# Fitting a minibinder to a Streptomyces TIR domain

How do you grip a surface that mixes oil and charge? This site on a TIR domain-containing protein from Streptomyces sets valine, leucine and methionine among acids, bases and amides. A binder has to cover the greasy parts without stranding polar groups away from water.

The target sequence: MVQAVSQATRSADSSDPYVFFMSYARTRLAGVRDRKDASDVALEQFHVQLCSDIMQLTDHDGLELPGFLDKRMHPGDDWEGRLKQALATCRVFVPIYNSRYFRREWCGKEWDAFARRQQLRTRPYTGNAIIPVLWVGEQHLTLPAVAAKVQYAHADLGKDYLQSGLYGLKQAGRHAKYRSSVWALAQMIVRVAQQTSLEPCDVELFSDLRNVFEGE

The starting 92-residue minibinder: DDDDDEEEDKEEKLKEKAFNLLAEMFYKYEDKAFSDSSSGSKSKADKIKLRILFKIFKLFNNNYNLEKIIELLEKLPYMDEDEVEKLEKKLR

Backbone model:
Amino acid sequence: MVQAVSQATRSADSSDPYVFFMSYARTRLAGVRDRKDASDVALEQFHVQLCSDIMQLTDHDGLELPGFLDKRMHPGDDWEGRLKQALATCRVFVPIYNSRYFRREWCGKEWDAFARRQQLRTRPYTGNAIIPVLWVGEQHLTLPAVAAKVQYAHADLGKDYLQSGLYGLKQAGRHAKYRSSVWALAQMIVRVAQQTSLEPCDVELFSDLRNVFEGE
Amino acid sequence: DDDDDEEEDKEEKLKEKAFNLLAEMFYKYEDKAFSDSSSGSKSKADKIKLRILFKIFKLFNNNYNLEKIIELLEKLPYMDEDEVEKLEKKLR
């Protein structure tokens, strides 16, 4: 019986899940947004560039970018539902390690949500689908225990990336190194997304999320 | 400094301008299209603009004319529902 069911179908191909969910903590003072908080603008540019690179590495032909960026602009409306659906279906979780990330309660809840999905994975050999990104060099970060257990020093992104993070490369005018690091990250995300067996979950799994960064 | 460097700098500036506009407008119209207060005709036009932005993004990735891309991006905020529906069909 089980063999007949698994043999009869393959994944639906319309509305594909997001390849990645980007979790990030906005720079404070962004309440006046008719202009810039340079770090938030750089993050949005990074997200679009990463999506562009992933689209070059895949046959993506949907009506949305392959990566979801949590902006938390309108809590309590359609945004919250879209956020939970993206968390329930994304293949890779991409936390952006800036100096504020581990102090933001909602980032800890997003981490908890994705970690719960990984705990329910039916194929334990697929590895870790959390791919942290250094926004700044690690000397500017204090990692809680839950994050310290996850590999974040991705050598494939380059030595300059490890030293400075993506924002550091951009601020130093190291544009070629920045572009190379983002391209390498896109390749890593695509490989992990293809290798992970992370099934979509019911959003009810997220009814009691905790800030897993507190209590460390 | 070479004249060749000046030509490359001009093209790079256009590419940067197009990319910055594209990224800025993606997030502007994503917010507008999916706000819980948006419904009816306004929400429909904003959702169509978001789909158009995705198509322009594909053109940008395929090295389409940067000046034309910037022109489209600068016009998009001022287009009404009929204009955006027509543009969406042209970009197929």
């Amino acid at each position: 019986m089980v063999q007949a069911v698994s043999q009869a179908t393959r994944s639906a191909d319309s509305s594909d899940p997001y390849v990645f969910f980007m979790s990030y903590a906005r720079t404070r003072l962004a309440g006046v947004r008719d202009r810039k908080d340079a770090s938030d603008v750089a993050l949005e540019q990074f997200h679009v560039q990463l999506c562009s690179d992933i689209m070059q590495l895949t046959d993506h032909d949907g009506l949305e970018l392959p990566g979801f960026l949590d902006k938390r602009m309108h809590p309590g409306d359609d945004w919250e539902g879209r956020l939970k659906q993206a968390l329930a279906t994304c293949r890779v979780f991409v936390p952006i390690y800036n100096s504020r990330y581990f102090r933001r309660e909602w980032c800890g809840k997003e981490w908890d949500a994705f970690a719960r999905r990984q705990q329910l994975r039916t194929r334990p050999y697929t590895g870790n689908a959390i791919i942290p990104v250094l926004w700044v060099g690690e000397q500017h970060l204090t990692l809680p225990a839950v994050a310290a257990k996850v590999q974040y020093a991705h050598a494939d992104l380059g030595k300059d990336y490890l030293q400075s993070g993506l924002y550091g490369l951009k601020q130093a005018g190291r544009h070629a190194k920045y572009r190379s690091s983002v391209w390498a990250l896109a390749q890593m995300i695509v490989r992990v997304a293809q290798q992970t067996s992370l099934e979509p979950c019911d959003v009810e799994l997220f009814s009691d999320l905790r800030n897993v960064f507190e209590g460390e | 400094d070479d004249d060749d460097d000046e030509e490359e700098d001009k093209e790079e500036k256009l590419k940067e301008k197009a990319f910055n506009l594209l990224a800025e407008m993606f997030y502007k119209y994503e917010d507008k299209a999916f706000s819980d207060s948006s419904s009816g005709s306004k929400s429909k036009a904003d959702k169509i603009k978001l789909r158009i932005l995705f198509k322009i993004f594909k053109l940008f990735n395929n090295n389409y004319n940067l000046e034309k891309i910037i022109e489209l991006l600068e016009k998009l905020p001022y287009m009404d529902e009929d204009e955006v529906e027509k543009l969406e069909k042209k970009l197929r």

All structures and binding outcomes here are computed rather than measured. Each mutant carries script-chosen swaps in the binder and is compared with the current lead, the best design so far.

## 1. Phe26→Tyr and Tyr27→Phe

What do these swaps in the binder's first helix mean for binding?

Result: Enhanced binding is predicted, and both carry forward. Tyr26 still lies against target Leu65. Phe27 loses the hydroxyl's hydrogen bonds to target His47 and the Glu44 backbone, but its ring stays among Glu44, His47, Val48, Leu69 and Lys71. That niche appears to need no hydroxyl, though either swap could supply the gain.

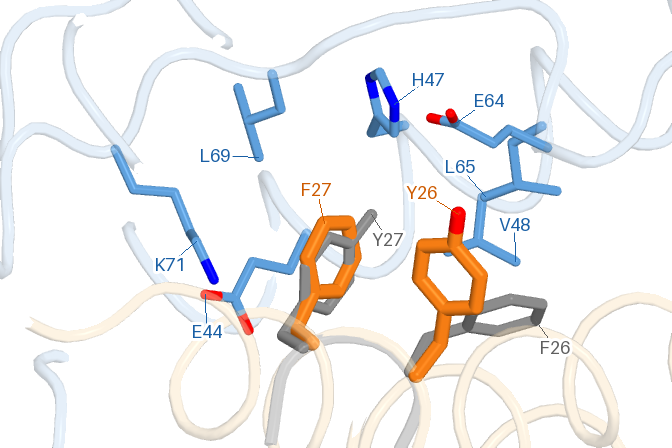
Phe26→Tyr and Tyr27→Phe, with old side chains gray, new ones orange, and target residues including Glu44, His47 and Leu65 blue. Each close-up shows one of several predicted models, with close polar atoms joined by dashes; the description keeps to bonds found in a majority of the models.

## 2. Asp31→Asn and Phe54→Trp

Is there any binding benefit from this pair?

Result: None. It is a large predicted liability, and the lead stands. Binder Asp31 had a salt bridge to target Lys71, while Phe54, on the second helix, covered target Met55 and the Gly62 to Leu65 loop. The mutant cannot be placed reliably, so lost charge and excess bulk are only possible explanations.

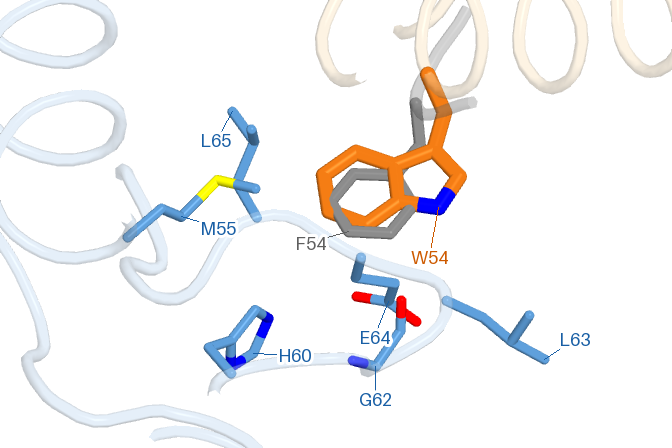
Phe54→Trp beside target Met55, Leu63 and Leu65.

## 3. Phe57→Glu and Lys58→Glu

Two glutamates in the second helix: good idea or bad?

Result: Bad idea. Predicted binding drops sharply, and neither is kept. Binder Phe57 had rested on target Val48, Ser52 and Leu65, and Lys58 on Met55. No trustworthy arrangement emerges for the mutant, plausibly because burying carboxylates against this largely greasy patch is costly.

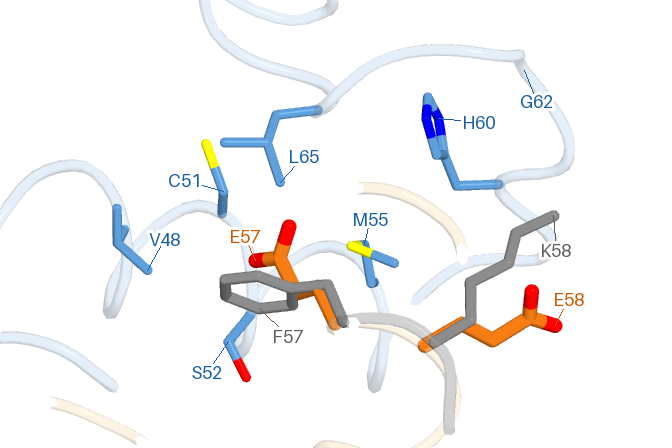
Phe57→Glu and Lys58→Glu overlaid on the earlier design's pose, with target Val48, Ser52 and Met55.

## 4. Glu16→Gln and Phe19→Leu

Better, worse or a tie?

Result: Better, by prediction, and this becomes the current lead. On the first helix, Leu19 keeps phenylalanine's contacts with target Val48 and Gln49. Gln16 grazes Gln49, where glutamate had no stable partner. Binder Asn20 and Ala23 now nestle against target Gln45, suggesting that the helix sits more snugly.

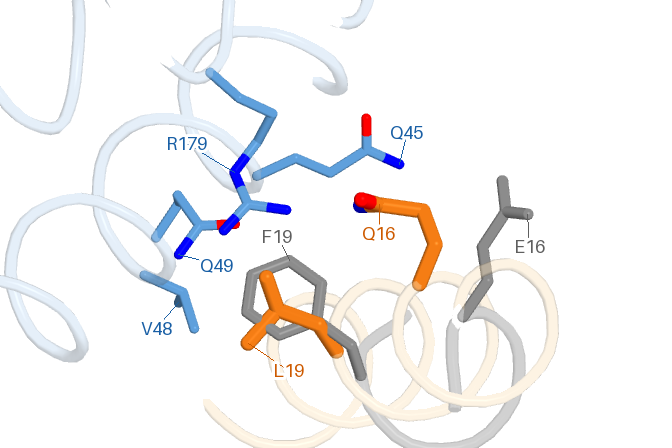
Glu16→Gln and Phe19→Leu with target Gln45, Val48 and Gln49.

## 5. Gln16→Leu and Phe27→Leu

Plainly, do two leucines help or harm?

Result: They harm predicted binding badly and are dropped. Binder position 16 loses its light touch on target Gln49. Leu27 still reaches target Glu44, Leu69 and Lys71 but gives up His47 and Val48, so it probably underfills the space a ring occupied.

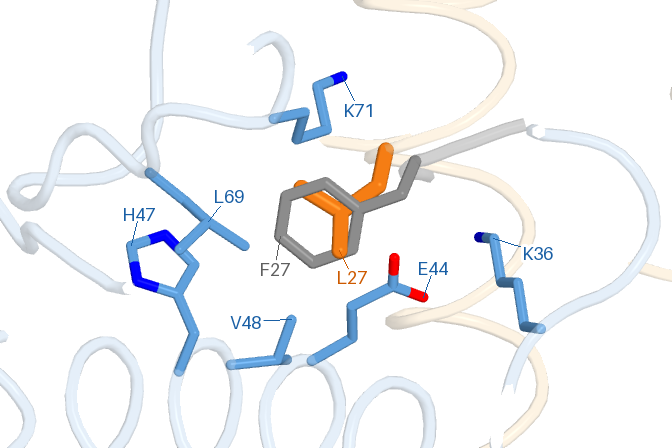
Phe27→Leu among target Glu44, His47, Val48 and Leu69.

## 6. Ser37→Lys, Phe54→Val and Phe57→Val

Can this trio be regarded as beneficial?

Result: Yes, predicted binding improves, and all three join the lead. Binder loop position 37 has no lasting contact before or after. Val54 retains only target Glu64 and Leu65. Val57 keeps target Val48, Ser52 and Leu65, loses Cys51 and Met55, and hydrogen-bonds through its backbone to Ser52.

The binder also shifts, bringing its Glu12 against target His175 and its Gln16 into a hydrogen bond with Lys170. Smaller side chains may permit this seating, which apparently outweighs the lost contacts and the approach of binder Lys15 to the similarly charged target Arg179.

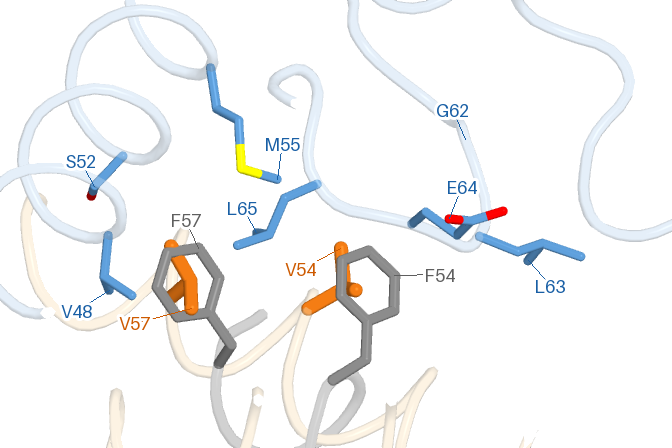
Phe54→Val and Phe57→Val facing target Val48, Ser52, Glu64 and Leu65.

## 7. Phe34→Trp, Lys42→Thr and Tyr78→Asp

What is the consequence for binding?

Result: Predicted binding is essentially unaltered, so the lead stays. On the first helix, Trp34 keeps phenylalanine's contact with target Arg82 but loses Glu64. Binder positions 42 and 78 never engage the target consistently.

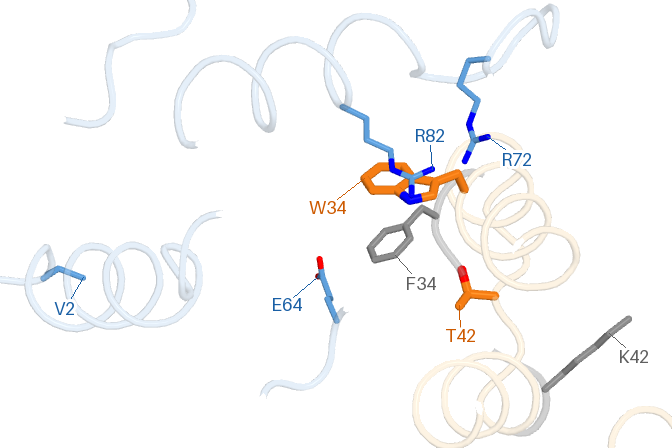
Phe34→Trp and Lys42→Thr with target Glu64 and Arg82.

## 8. Phe34→Arg and Phe60→Tyr

Is anything gained here?

Result: No real benefit or harm is predicted, and neither is adopted. Binder Arg34 lets go of target Glu64 and lies against Arg82 despite their shared charge, perhaps screened by water. Binder Tyr60, like phenylalanine, only skims target Gln49 and Ser52.

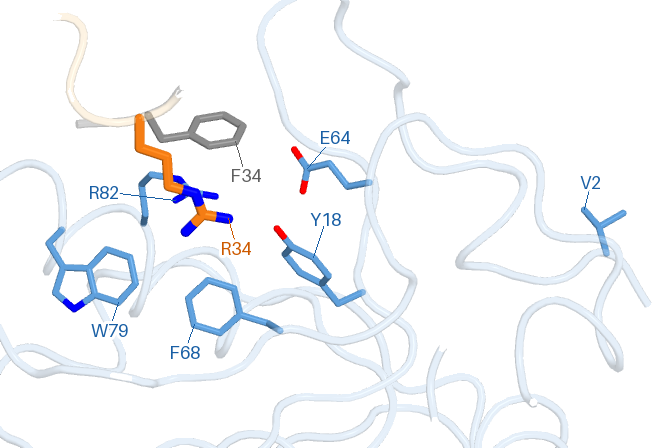
Phe34→Arg near target Glu64, Trp79 and Arg82.

## 9. Asn20→Ala and Leu22→Met

Are these first-helix swaps a good idea or a bad one?

Result: Neither, really. Modelled binding holds steady, as does the lead. Ala20 gives up a hydrogen bond to target Gln45, while Met22 takes over leucine's contact with Val48. A new salt bridge from binder Lys58 to target Asp59 may help offset hydrogen bonds lost here and elsewhere.

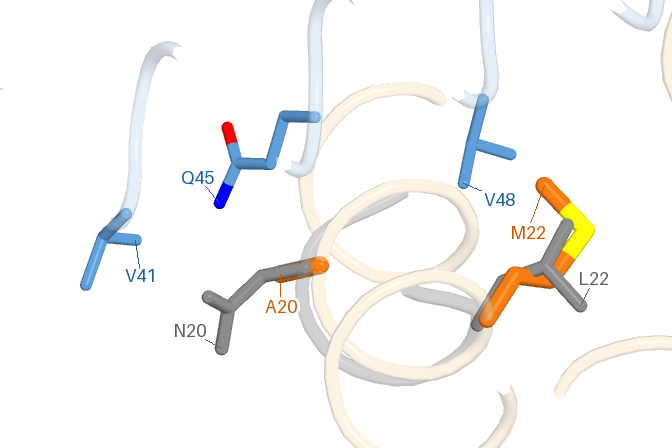
Asn20→Ala and Leu22→Met opposite target Val41, Gln45 and Val48.

## 10. Ala23→Leu, Lys47→Arg and Val54→Tyr

Do these larger side chains help or harm?

Result: They do great harm in the prediction and are discarded. Binder Ala23 fitted against target Glu44, Gln45 and Val48, but Leu23 reaches only Glu44. Binder Arg47 newly brushes target Leu63, and Tyr54 adds hydrogen bonds to target His60 and Asp61. Meanwhile, binder Leu22 loses target Val48 and Phe27 loses His47. Added bulk may be prying the first helix away.

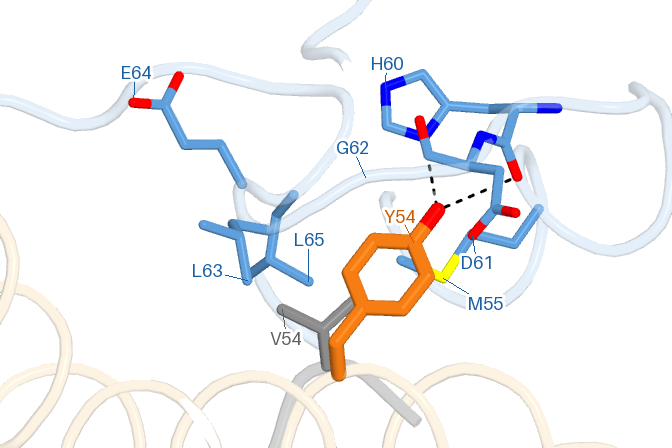
Val54→Tyr with target Met55, His60, Asp61 and Leu65.

## 11. Leu19→Tyr, Ala23→Tyr and Phe27→Arg

Is this combination beneficial for engaging the target?

Result: No, it is predicted to be severely detrimental, and the lead holds. The binder moves, its Tyr19 adding a hydrogen bond to target Gln49 and its Tyr23 reaching Leu69 and Lys71. Of the ring's former target partners, Arg27 retains only Lys71, another positive charge. Repulsion there could contribute, as could the lost links to target Lys170 and His175.

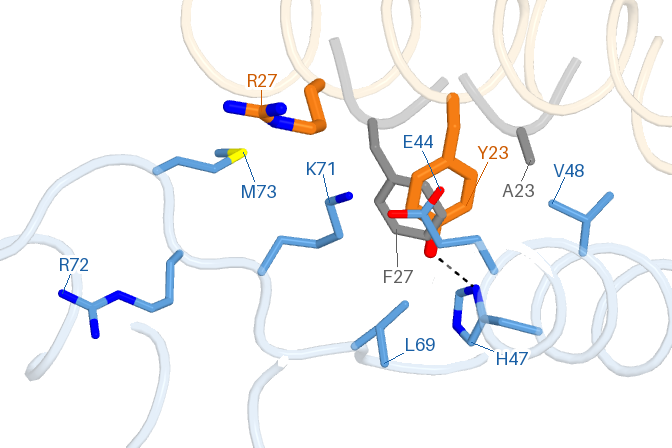
Ala23→Tyr and Phe27→Arg among target Glu44, Leu69 and Lys71.

## 12. Glu30→Arg and Phe60→Tyr

How does binding respond to this pair?

Result: It is computed to be about unchanged, and neither swap stays. Binder position 30 trades salt bridges with target Lys71 and Arg82 for a hydrogen bond to the Leu69 backbone. It also escapes repulsion from target Glu64, which may balance the loss. Binder Tyr60 remains marginal, grazing target Gln49.

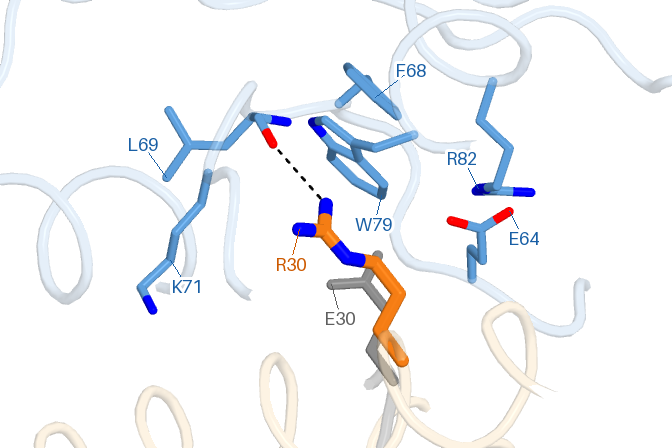
Glu30→Arg with target Glu64, Leu69, Lys71 and Arg82.

## 13. Arg51→Gln and Leu72→Ile

Is there any advantage in these swaps?

Result: No benefit and no harm are expected, so the lead is unchanged. Binder Gln51 leans on target Leu63 as arginine did, suggesting that this contact needs no charge. Position 72, in the binder's third helix, has no regular target partner either way.

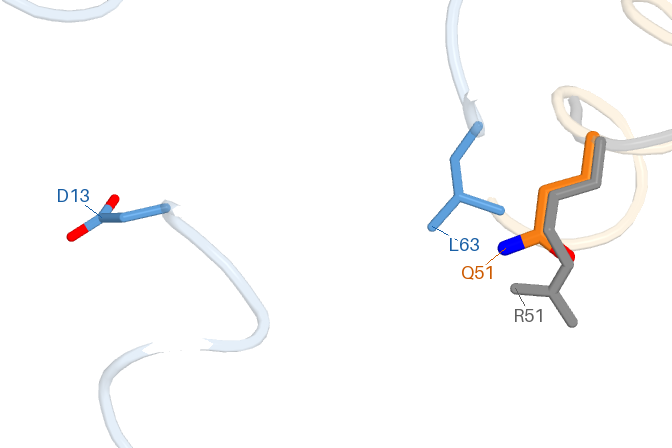
Arg51→Gln with target Asp13 and Leu63.

## 14. Glu30→Trp, Arg51→Lys and Val54→Phe

Good move or bad for binding?

Result: Bad move. Predicted affinity falls, and the mutant is set aside. Binder Trp30 exchanges its salt bridges for a hydrogen bond to target Glu64 and contact with Phe68, Trp79 and Arg82. Lys51 keeps target Leu63, and Phe54 spreads onto target Met55, His60 and Gly62. Since Arg30 shed the same bridges harmlessly, bulk at 30 or 54 seems the likelier cause.

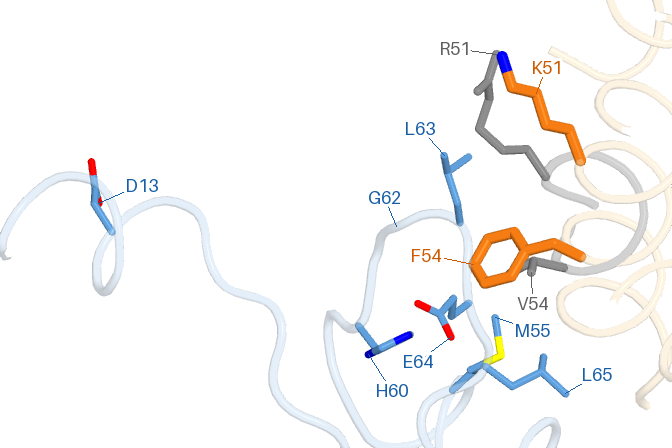
Arg51→Lys and Val54→Phe beside target Met55, His60 and Leu63.

## 15. Phe34→Tyr and Arg51→Lys

Which label fits: better, worse or tie?

Result: A predicted tie, leaving the lead in place. Binder Tyr34 preserves the ring's contacts with target Glu64 and Arg82, and Lys51 still meets target Leu63. The new hydroxyl bonds to Glu64, but may merely replace a bond to water.

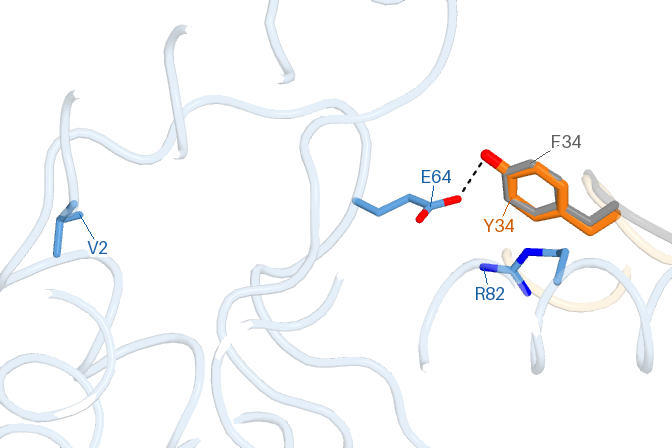
Phe34→Tyr with target Glu64 and Arg82.

## 16. Glu30→Asp and Arg51→Ala

Does shortening these side chains help or harm?

Result: Neither, really, in the prediction, and the lead is retained. Binder Asp30 keeps the salt bridges to target Lys71 and Arg82 while avoiding Glu64. Against that, Ala51 scarcely reaches target Leu63, and binder Tyr26 loses a hydrogen bond to the target's Leu65 backbone. These effects may cancel.

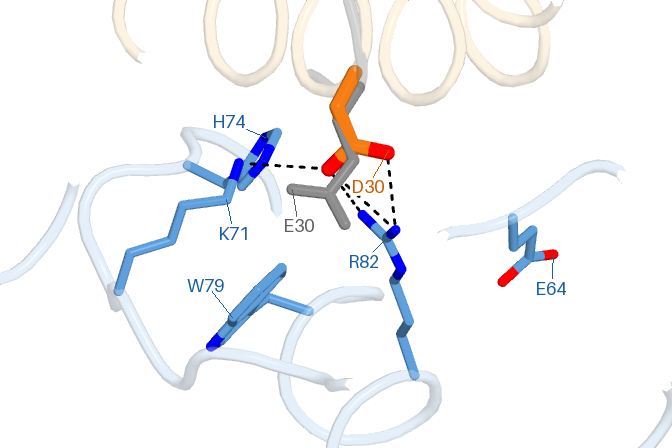
Glu30→Asp with target Glu64, Lys71 and Arg82.

## What this target wants

The best design is mutant 6, predicted to bind far better than the start, with a confidently modelled interface. It carries Glu16→Gln, Phe19→Leu, Phe26→Tyr, Tyr27→Phe, Ser37→Lys, Phe54→Val and Phe57→Val.

Its sequence: DDDDDEEEDKEEKLKQKALNLLAEMYFKYEDKAFSDKSSGSKSKADKIKLRILVKIVKLFNNNYNLEKIIELLEKLPYMDEDEVEKLEKKLR

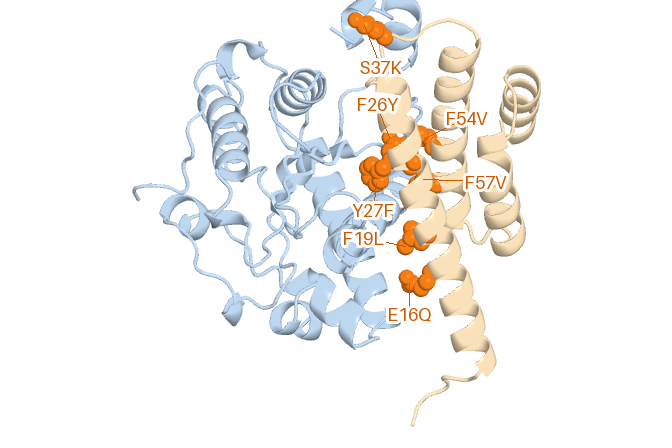
The final complex, with the target pale blue, the binder pale orange, and side chains that differ from the start as orange spheres.

Because swaps always came in groups, individual preferences are inferences. On the binder's first helix, the predictions favor leucine at 19, leucine or methionine at 22 and a small alanine at 23, facing the target helix around Val48. They favor Tyr26 against target Leu65, and a phenylalanine ring at 27 among target Glu44, His47, Leu69 and Lys71. On the second helix, they favor compact valines at 54 and 57 beside target Leu65.

Polar links surround this core: binder Gln16 meets target Lys170, Asp31 pairs with target Lys71, and Asn61 bonds to target Gln49, Asp53 and Arg179. Binder positions 34 and 51 accept varied chemistry, and 30 tolerates either charge.

The predictions disfavor combinations that remove the ring at 27, enlarge 23, put acids at 57 and 58, or introduce a larger aromatic at 54. They favor a close, mostly nonpolar fit, with a ring where there is room and small side chains where the helices meet.